Mutating a minibinder against fission yeast Tum1

A phenylalanine on a loop is the most distinctive residue of this site on Tum1, the probable 3-mercaptopyruvate sulfurtransferase of Schizosaccharomyces pombe. The surrounding surface is built from loops and helices, and mixes nonpolar side chains with charged ones.

The target sequence is: MFSVGKKISFILPIKGVLQKLKDNAQKTVLLDATWYLPTDTKNGKKEYLESRLPGAQYFDIDEAKDHKNPLPHMLPPADEFASYVGKLGIDRNTNVIIYDRKGFFSSPRVFWTFKVFGHEHVFLFPNAFNAWKTEGLELETGEPRTPKPVVYEGAKLNKDLVASFDDIVKVIESPDAAGVHIVDARAHERFLGNVPESRPGLASGHIPTSINIPFTETTAAGITAPKPEEDLEKVFSSHGLTDKSVPIITSCGSGVTASVLFAALKECGFKDVRVYDESWSGYGKRANEDSSLLATGP

The starting binder, 80 residues long, is: DKYVRIRISGVDPELLRRFAEYVQRIAERYGVKVEIYVDGDTIEITLRGLSEETAEWLIMELRFLAYELGIKVEVEFRKE

The predicted pose of the binder on its target:
């Protein structure tokens, strides 16, 4: 048994958040990364403008994207990421603590985005609003604080955290040699191919060889927080994910819930985890035109 | 007569209410008759007067929305 207790968690309880906010040695920025489905009556930016954790800045995943790519939520170019976060007052040495109002839904996508561009001082704060209120702390209302823009230096895409369509094809074409688990965060019925996709032109089913772990299996109280690490390990082991050195690629509909699995796997110490950014939005179109790319059923 | 029955439960009552309101707005858009029954943290919605094509599309949209919202749903399509 080689389990060592030296683990640095990027998922912070409120005490850890408050400690970093009080630390004058290093700047800390809170990010509200709240995002809702387009069909939802709620709007994350509108809610942020009404109230927020004190001093929080809004990170808009629909704005901080590759605007030249028709697929939803694709990673922006590194220089555009740097410009975007620099306008929020974030430089490379800034502690970034990310929350969303659902708790543990869209904030992992933003966490992953920071990790992809090499930002190491990035953390998640699940269940933020309930934790804040339970601690007796007040929200900030009125006009949001205006950050002083800074230069963000050294943003560079880390290929070790992102999977491409070509990476997926290599796994499918040589599954024995690849030794990679593809993990699908979508609802089970979408994985099986039992329901049509909401976007036109997408096949119903999943990537051949992939494993289905709906992201809600990794969360507690709906989607307000991740499960405790011990329970996460049981979830992953029940799906055959026990060797933490085996590469994993997470996928979903458009890259948001695949990042929930990314964060949960990293919390459990999985060493090599990538997100397939295109996810079903890109893959499902190709699979509709080429049956060798499509699997259905269990 | 054909109908779609949707049962949702096990989430925040506010989220259940907003999902039901969204279903009602969709039903009005398609000219579909809707009946909503609320019992505690469970909502049952029955949609009538729709074609099979409209039913299939509507079921697809509602399953996708429920998945994205983290709502557990059971959907049933019947002819009578």
């Amino acid at each position: 048994m080689f389990s060592v207790g030296k683990k640095i968690s990027f998922i912070l309880p409120i005490k850890g958040v408050l400690q970093k906010l009080k630390d004058n040695a290093q700047k800390t920025v809170l990010l509200d990364a709240t995002w809702y489905l387009p069909t939802d009556t709620k709007n994350g930016k509108k809610e942020y403008l009404e109230s927020r954790l004190p001093g929080a800045q809004y990170f808009d995943i629909d704005e901080a994207k590759d605007h030249k790519n028709p697929l939803p939520h694709m990673l922006p170019p590194a220089d555009e990421f740097a410009s975007y976060v620099g306008k929020l007052g974030i430089d490379r040495n800034t502690n970034v603590i990310i929350y969303d109002r659902k708790g543990f839904f869209s904030s992992p996508r933003v966490f992953w985005t920071f990790k992809v561009f090499g930002h190491e001082h990035v953390f998640l704060f699940p269940n933020a609003f309930n934790a804040w209120k339970t601690e007796g702390l007040e929200l900030e209302t009125g006009e949001p604080r205006t950050p002083k823009p800074v230069v963000y230096e050294g943003a560079k895409l880390n290929k070790d955290l992102v999977a491409s369509f070509d990476d997926i094809v290599k796994v499918i074409e040589s599954p024995d040699a690849a030794g990679v688990h593809i993990v699908d965060a979508r609802a089970h019925e979408r994985f099986l191919g039992n329901v049509p996709e909401s976007r036109p032109g997408l096949a119903s089913g999943h990537i051949p060889t992939s494993i289905n772990i709906p992201f809600t299996e990794t969360t507690a109280a709906g989607i307000t927080a991740p499960k405790p690490e011990e329970d996460l390990e049981k979830v992953f082991s029940s799906h055959g994910l026990t060797d933490k050195s085996v590469p994993i690629i997470t996928s979903c509909g458009s890259g948001v819930t695949a990042s929930v699995l990314f964060a949960a796997l990293k919390e459990c110490g999985f060493k090599d985890v990538r997100v397939y950014d295109e996810s079903w939005s890109g893959y499902g179109k190709r699979a509709n035109e080429d049956s060798s790319l499509l699997a259905t059923g269990p | 007569d054909k109908y779609v029955r949707i049962r949702i439960s096990g989430v925040d009552p506010e989220l259940l209410r907003r999902f039901a309101e969204y279903v009602q707005r969709i039903a009005e858009r398609y000219g579909v008759k809707v009946e909503i029954y609320v019992d505690g943290d469970t909502i049952e919605i029955t949609l009538r007067g729709l074609s099979e094509e409209t039913a299939e599309w509507l079921i697809m949209e509602l399953r996708f929305l429920a998945y994205e919202l983290g709502i557990k749903v059971e959907v049933e399509f019947r002819k009578e």

Each trial applies one or more mutations to the best design so far and is compared with it. All the interfaces are generated by a model, and the effects on binding are predicted from them, not measured.

Trial 1 makes R18→K in the binder's first helix and F64→W in its second. The starting design cannot be placed reliably on the target, so neither old residue has contacts to describe. Computed binding stays just as poor, and the mutations are dropped. The variant also lacks a dependable placement: exchanging one positive side chain for another and enlarging one ring is not enough.

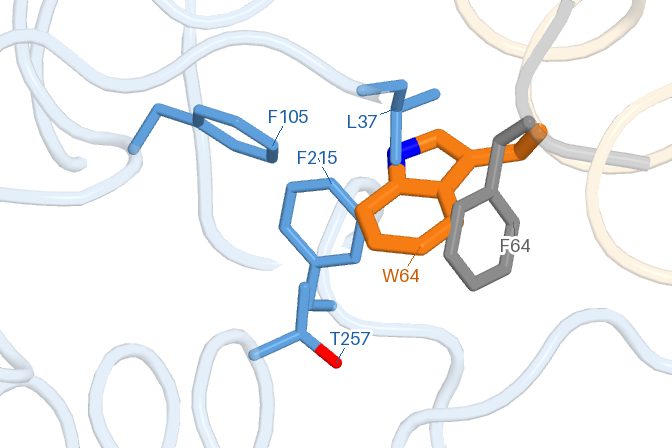
Binder mutation F64→W, with the old binder laid onto the new pose, showing the old side chain in gray, the new one in orange, and target L37, F105, F215 and T257 in blue. Only one of the repeated predictions is pictured each time, with dashes for its possible hydrogen bonds; only those that persist from model to model count as bonds in the text.

Trial 2 changes the second helix with M60→L, E61→T and E68→Y, again at positions with no assignable partners. Predicted binding is no better than before, and the starting design stays. Removing these negative charges and swapping methionine for a branched side chain of similar size still leaves the binder without a settled position.

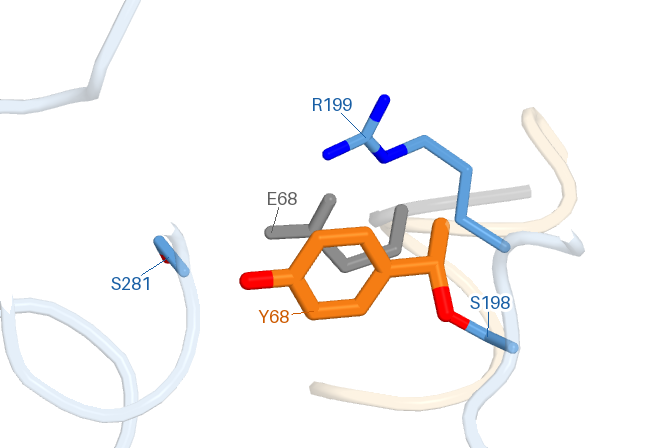
Binder mutation E68→Y near target S198, R199 and S281, with the old binder laid onto the new pose.

Trial 3 pairs E53→D with F64→W, both in the second helix of the still unplaced starting design. Computed binding remains equally poor, so neither is kept. Shortening an acidic side chain alongside the larger ring produces no trustworthy interface.

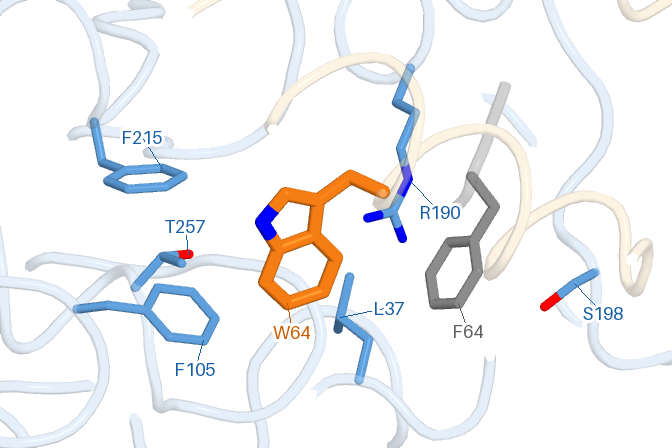
Binder mutation F64→W with target L37, F105, R190, S198, F215 and T257.

Trial 4 combines M60→F with F64→W. The old residues lie one turn apart on the second helix and have no defined contacts. Computed binding goes up sharply, and this becomes the best design so far. The binder now has a definite position, with its F60 against target Y36, K102, F105 and I223, and its W64 against target L37, R186, A187, F215 and T216. Two rings on one helical face probably fill adjoining patches of nonpolar surface, to which the hydrocarbon stems of lysine and arginine can contribute. W64 does not rescue the designs of trials 1 and 3, which suggests that F60 matters, but the gain here belongs to the pair.

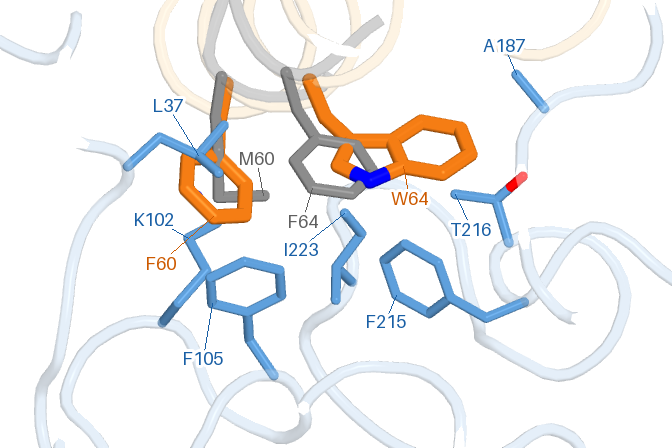
Binder mutations M60→F and F64→W among target L37, K102, F105, A187, F215, T216 and I223, with the old binder laid onto the new pose.

Trial 5 makes W57→L in the second helix, where the tryptophan rests on target loop residues G222 and T224. Computed binding probably goes down, and W57 stays. The leucine reaches target K102 and T224 but not G222. Binder Y30 also loses its contact with target A221 and its hydrogen bond to the G222 backbone, and binder R18 loses its salt bridge to target E189. New contacts appear, including a salt bridge from binder E53 to target K133, but they do not seem to compensate. The broad indole may help seat the binder against this loop.

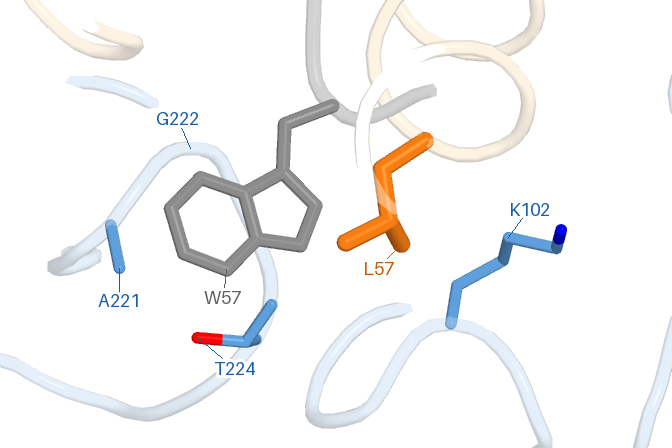
Binder mutation W57→L with target K102, A221, G222 and T224.

Trial 6 makes E53→Y, a turn earlier on the same helix, replacing a glutamate with no persistent target contact. The mutation is predicted to impair binding and is discarded. The tyrosine only grazes target N127 and T224. Binder E56 gains a salt bridge to target K102, while binder F60 comes away from target Y36. A bulky ring at the rim may shift the central packing while burying little surface of its own.

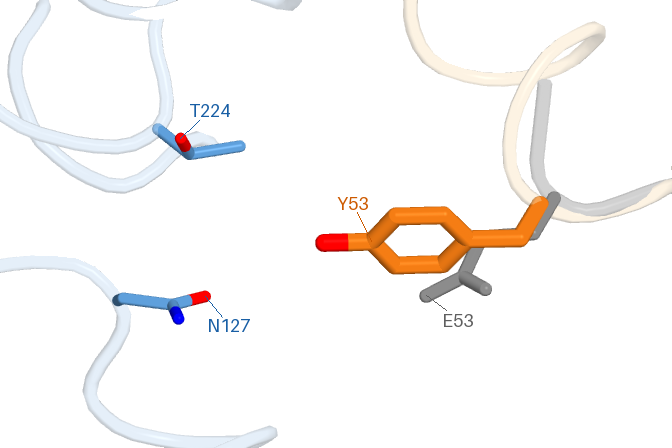
Binder mutation E53→Y with target N127 and T224.

Trial 7 brings together R18→K, E53→D and W64→F. Beforehand, binder R18 forms a salt bridge with target E189, E53 has no regular partner, and W64 occupies the patch between target L37 and T216. Computed binding goes down, and none of the three is kept. K18 still touches target E189, but without the salt bridge. F64 retains target L37 and F215 and trades R186, A187 and T216 for F105 and T257, while binder Y67 leaves target P38. The smaller ring may fill the patch less well, though its effect cannot be separated from the other mutations.

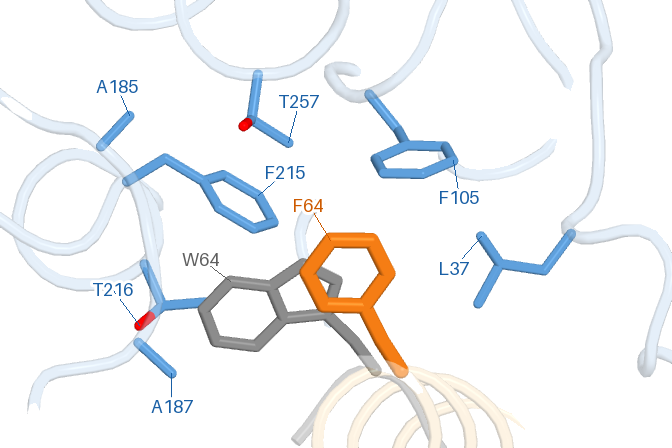
Binder mutation W64→F with target L37, F105, A185, A187, F215, T216 and T257.

Trial 8 makes Y22→E in the first helix and V75→I in the fourth strand. Y22 lies against target E189 and hydrogen bonds to it, whereas V75 has no lasting contact with the target. Computed binding goes down steeply, so both mutations are rejected. The binder can no longer be placed with confidence. A plausible cause is that a hydrogen bond donor has become a negative charge facing another glutamate, although the larger isoleucine could also disturb the binder's fold.

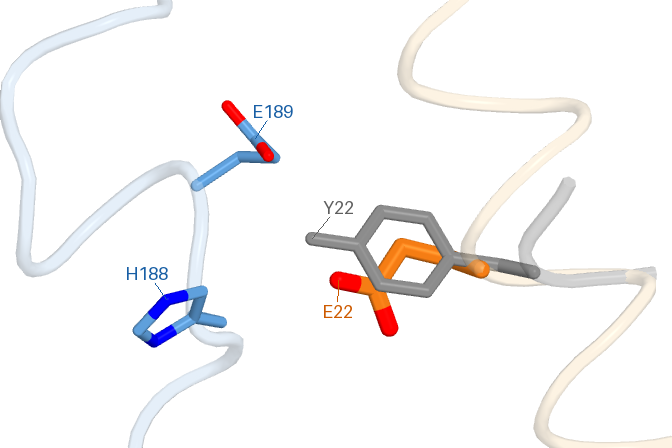
Binder mutation Y22→E with target H188 and E189.

Trial 9 combines R18→K with V75→I, changing the arginine paired with target E189 and the same strand valine. Together they are predicted to impair binding, and the trial 4 design stands. K18 keeps the salt bridge this time, and I75 stays off the target. Further away, binder W64 shifts from target A187 and T216 toward F105 and T257, and binder Y67 loses target P38. The resemblance to trial 7 hints at a less favorable seating of the second helix, but either mutation could be responsible. Since I75 is compatible with a defined complex here, Y22→E looks the likelier cause of the collapse in trial 8.

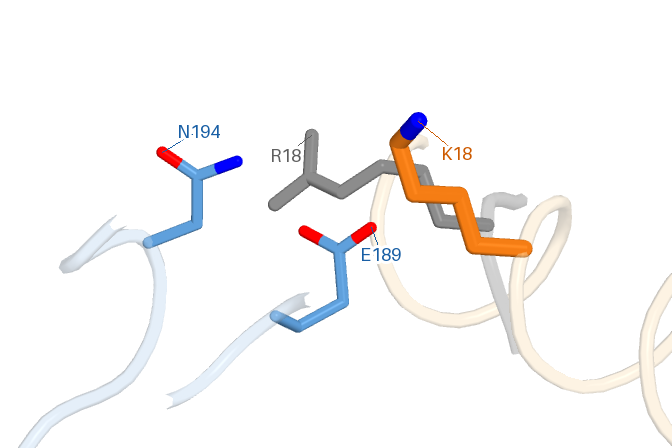
Binder mutation R18→K with target E189 and N194.

Trial 10 makes T46→V in the third strand, at a threonine that does not engage the target. Computed binding goes up, and V46 joins F60 and W64 in the best design so far. The valine does not engage the target either, and the loss of a contact between binder L69 and target V195 does not explain the gain. Valine suits strands and is more hydrophobic than threonine, so it may steady the fold, but that is conjecture.

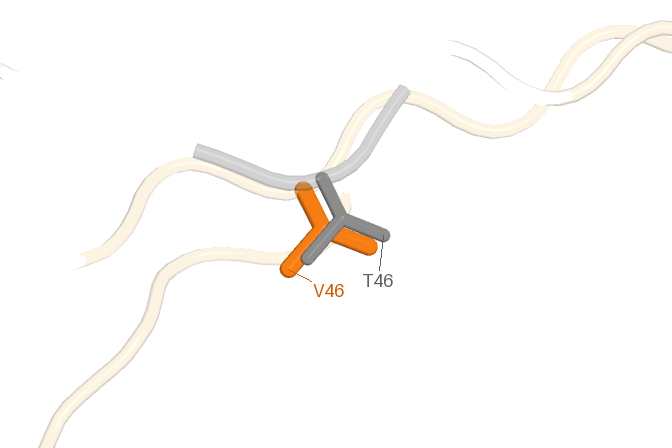
Binder mutation T46→V, with no target residue close enough to be drawn.

Trial 11 makes V11→F in a loop, with E14→K and R18→K in the first helix. Of the old residues, only R18 consistently meets the target, at E189. Down goes computed binding, by a wide margin, and all three are dropped. With no reliable placement, there are no new contacts to interpret. The charge reversal at position 14 could upset the helix or its approach to the target, but this trial cannot single it out.

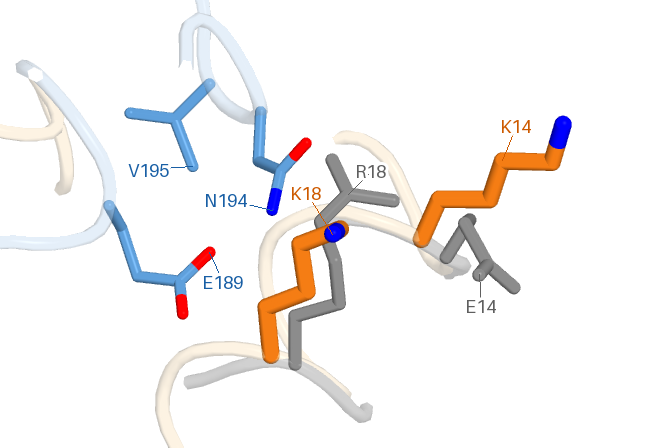
Binder mutations R18→K and E14→K near target E189, N194 and V195, with the old binder laid onto the new pose.

Trial 12 pairs R18→K with L69→M in the second helix. Both old residues touch target E189, the arginine through a salt bridge as well as packing. The pair is predicted to improve binding, and both mutations are carried forward. K18 and M69 meet the same glutamate and the salt bridge survives, so the contacts offer no clear explanation. Flexible methionine may fit this edge better when lysine is present, but neither mutation is tested alone.

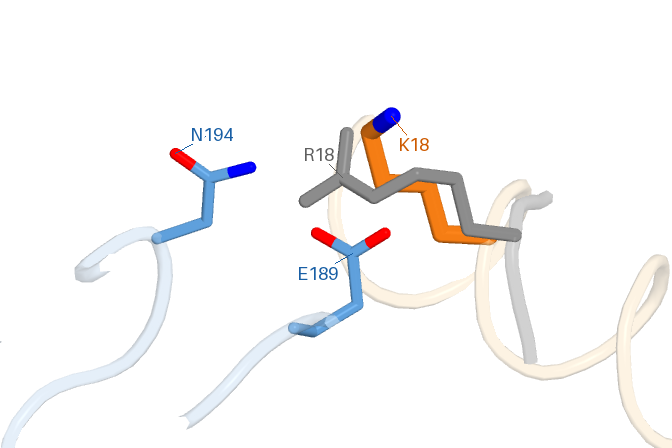
Binder mutation R18→K beside target E189 and N194.

Trial 13 makes E53→D and M69→L, toward opposite ends of the second helix. E53 now just brushes target N130, and M69 rests on target E189. Computed binding goes down a long way, leaving the trial 12 design in place. D53 has no stable contact. L69 still meets target E189, but binder K18 loses its salt bridge there, and binder Y30 and W57 lose their packing against target G222. Gains elsewhere, such as a salt bridge from binder E56 to target K42, apparently do not make up for this. The result fits the idea that K18 does better with M69, though the shortened acid may share the blame.

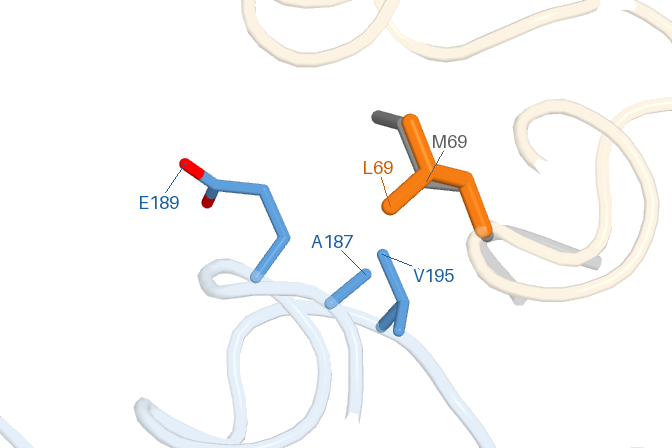
Binder mutation M69→L with target A187, E189 and V195.

Trial 14 makes V11→F alone, at a loop valine with no regular target partner. Computed binding is essentially unchanged, and V11 is retained. The phenylalanine finds no partner either. Binder E61 gives up its hydrogen bond to the target G222 backbone and touches T216, while binder R63 gains a hydrogen bond to the target T39 backbone. Position 11 seems to tolerate bulk, which turns suspicion for trial 11 toward E14→K, or toward K18 without M69.

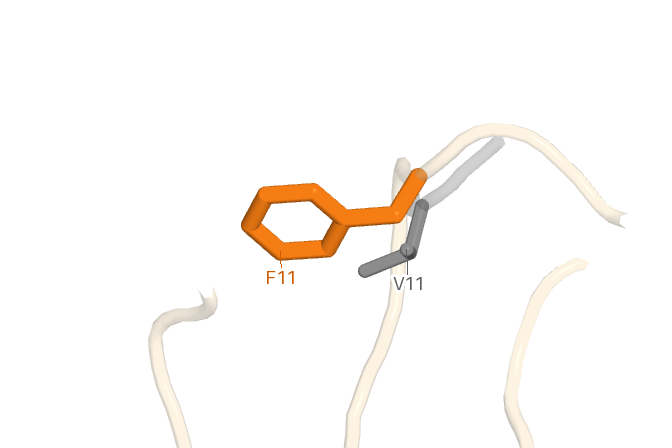
Binder mutation V11→F, with no target residue near enough to be shown.

Trial 15 makes F60→E, replacing the second-helix ring that sits among target Y36, K102, F105 and I223. This is predicted to impair binding severely, and F60 stays. The single mutation is enough to leave the binder without a credible position. Glutamate might seem a partner for target K102, but the patch is otherwise largely nonpolar, and losing the ring while burying a charge probably costs more than any ion pair returns.

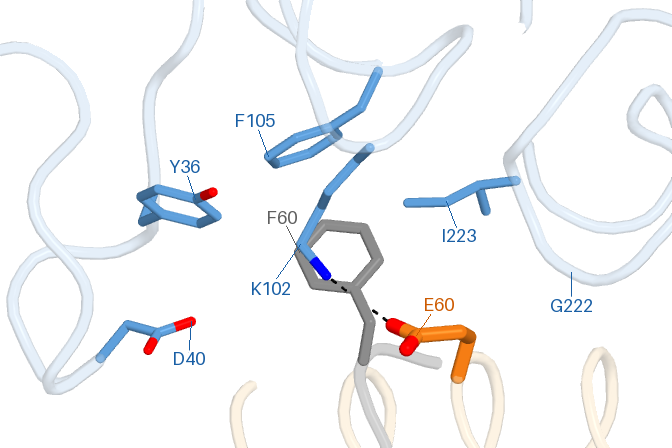
Binder mutation F60→E with target Y36, D40, K102, F105, G222 and I223.

The best design overall comes from trial 12 and carries R18→K, T46→V, M60→F, F64→W and L69→M. Its computed binding is far above that of the start, and its interface is predicted with moderate confidence.

Its sequence is: DKYVRIRISGVDPELLRKFAEYVQRIAERYGVKVEIYVDGDTIEIVLRGLSEETAEWLIFELRWLAYEMGIKVEVEFRKE

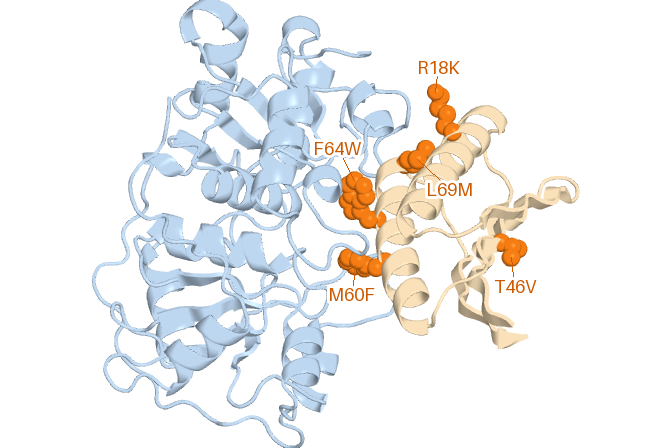
The whole final complex, with the target in pale blue, the binder in pale orange, and side chains that differ from the start as orange spheres.

For this target, the predictions favor an aromatic face on the binder's second helix. Phenylalanine at 60, against target Y36, K102, F105 and I223, has the strongest support. Tryptophan at 64 covers the neighboring patch around target L37 and F215, and tryptophan at 57 is probably preferable to leucine against target G222 and T224. Around this center, the model puts binder Y67 on target L37, P38 and T39, has binder Y30 and E61 hydrogen bonding to the target G222 backbone, and pairs binder E68 with target R190, although none of these is tested individually.

At target E189, the predictions favor a hydrogen-bonding tyrosine at binder position 22 and a positive side chain at 18, with lysine favored only in the company of methionine at 69. Away from the interface, they prefer valine to threonine at 46. They argue against an acid at 60, probably an acid at 22, and a tyrosine at 53, and they suggest caution with E14→K, E53→D and V75→I, which appear only in combinations that bring no predicted gain.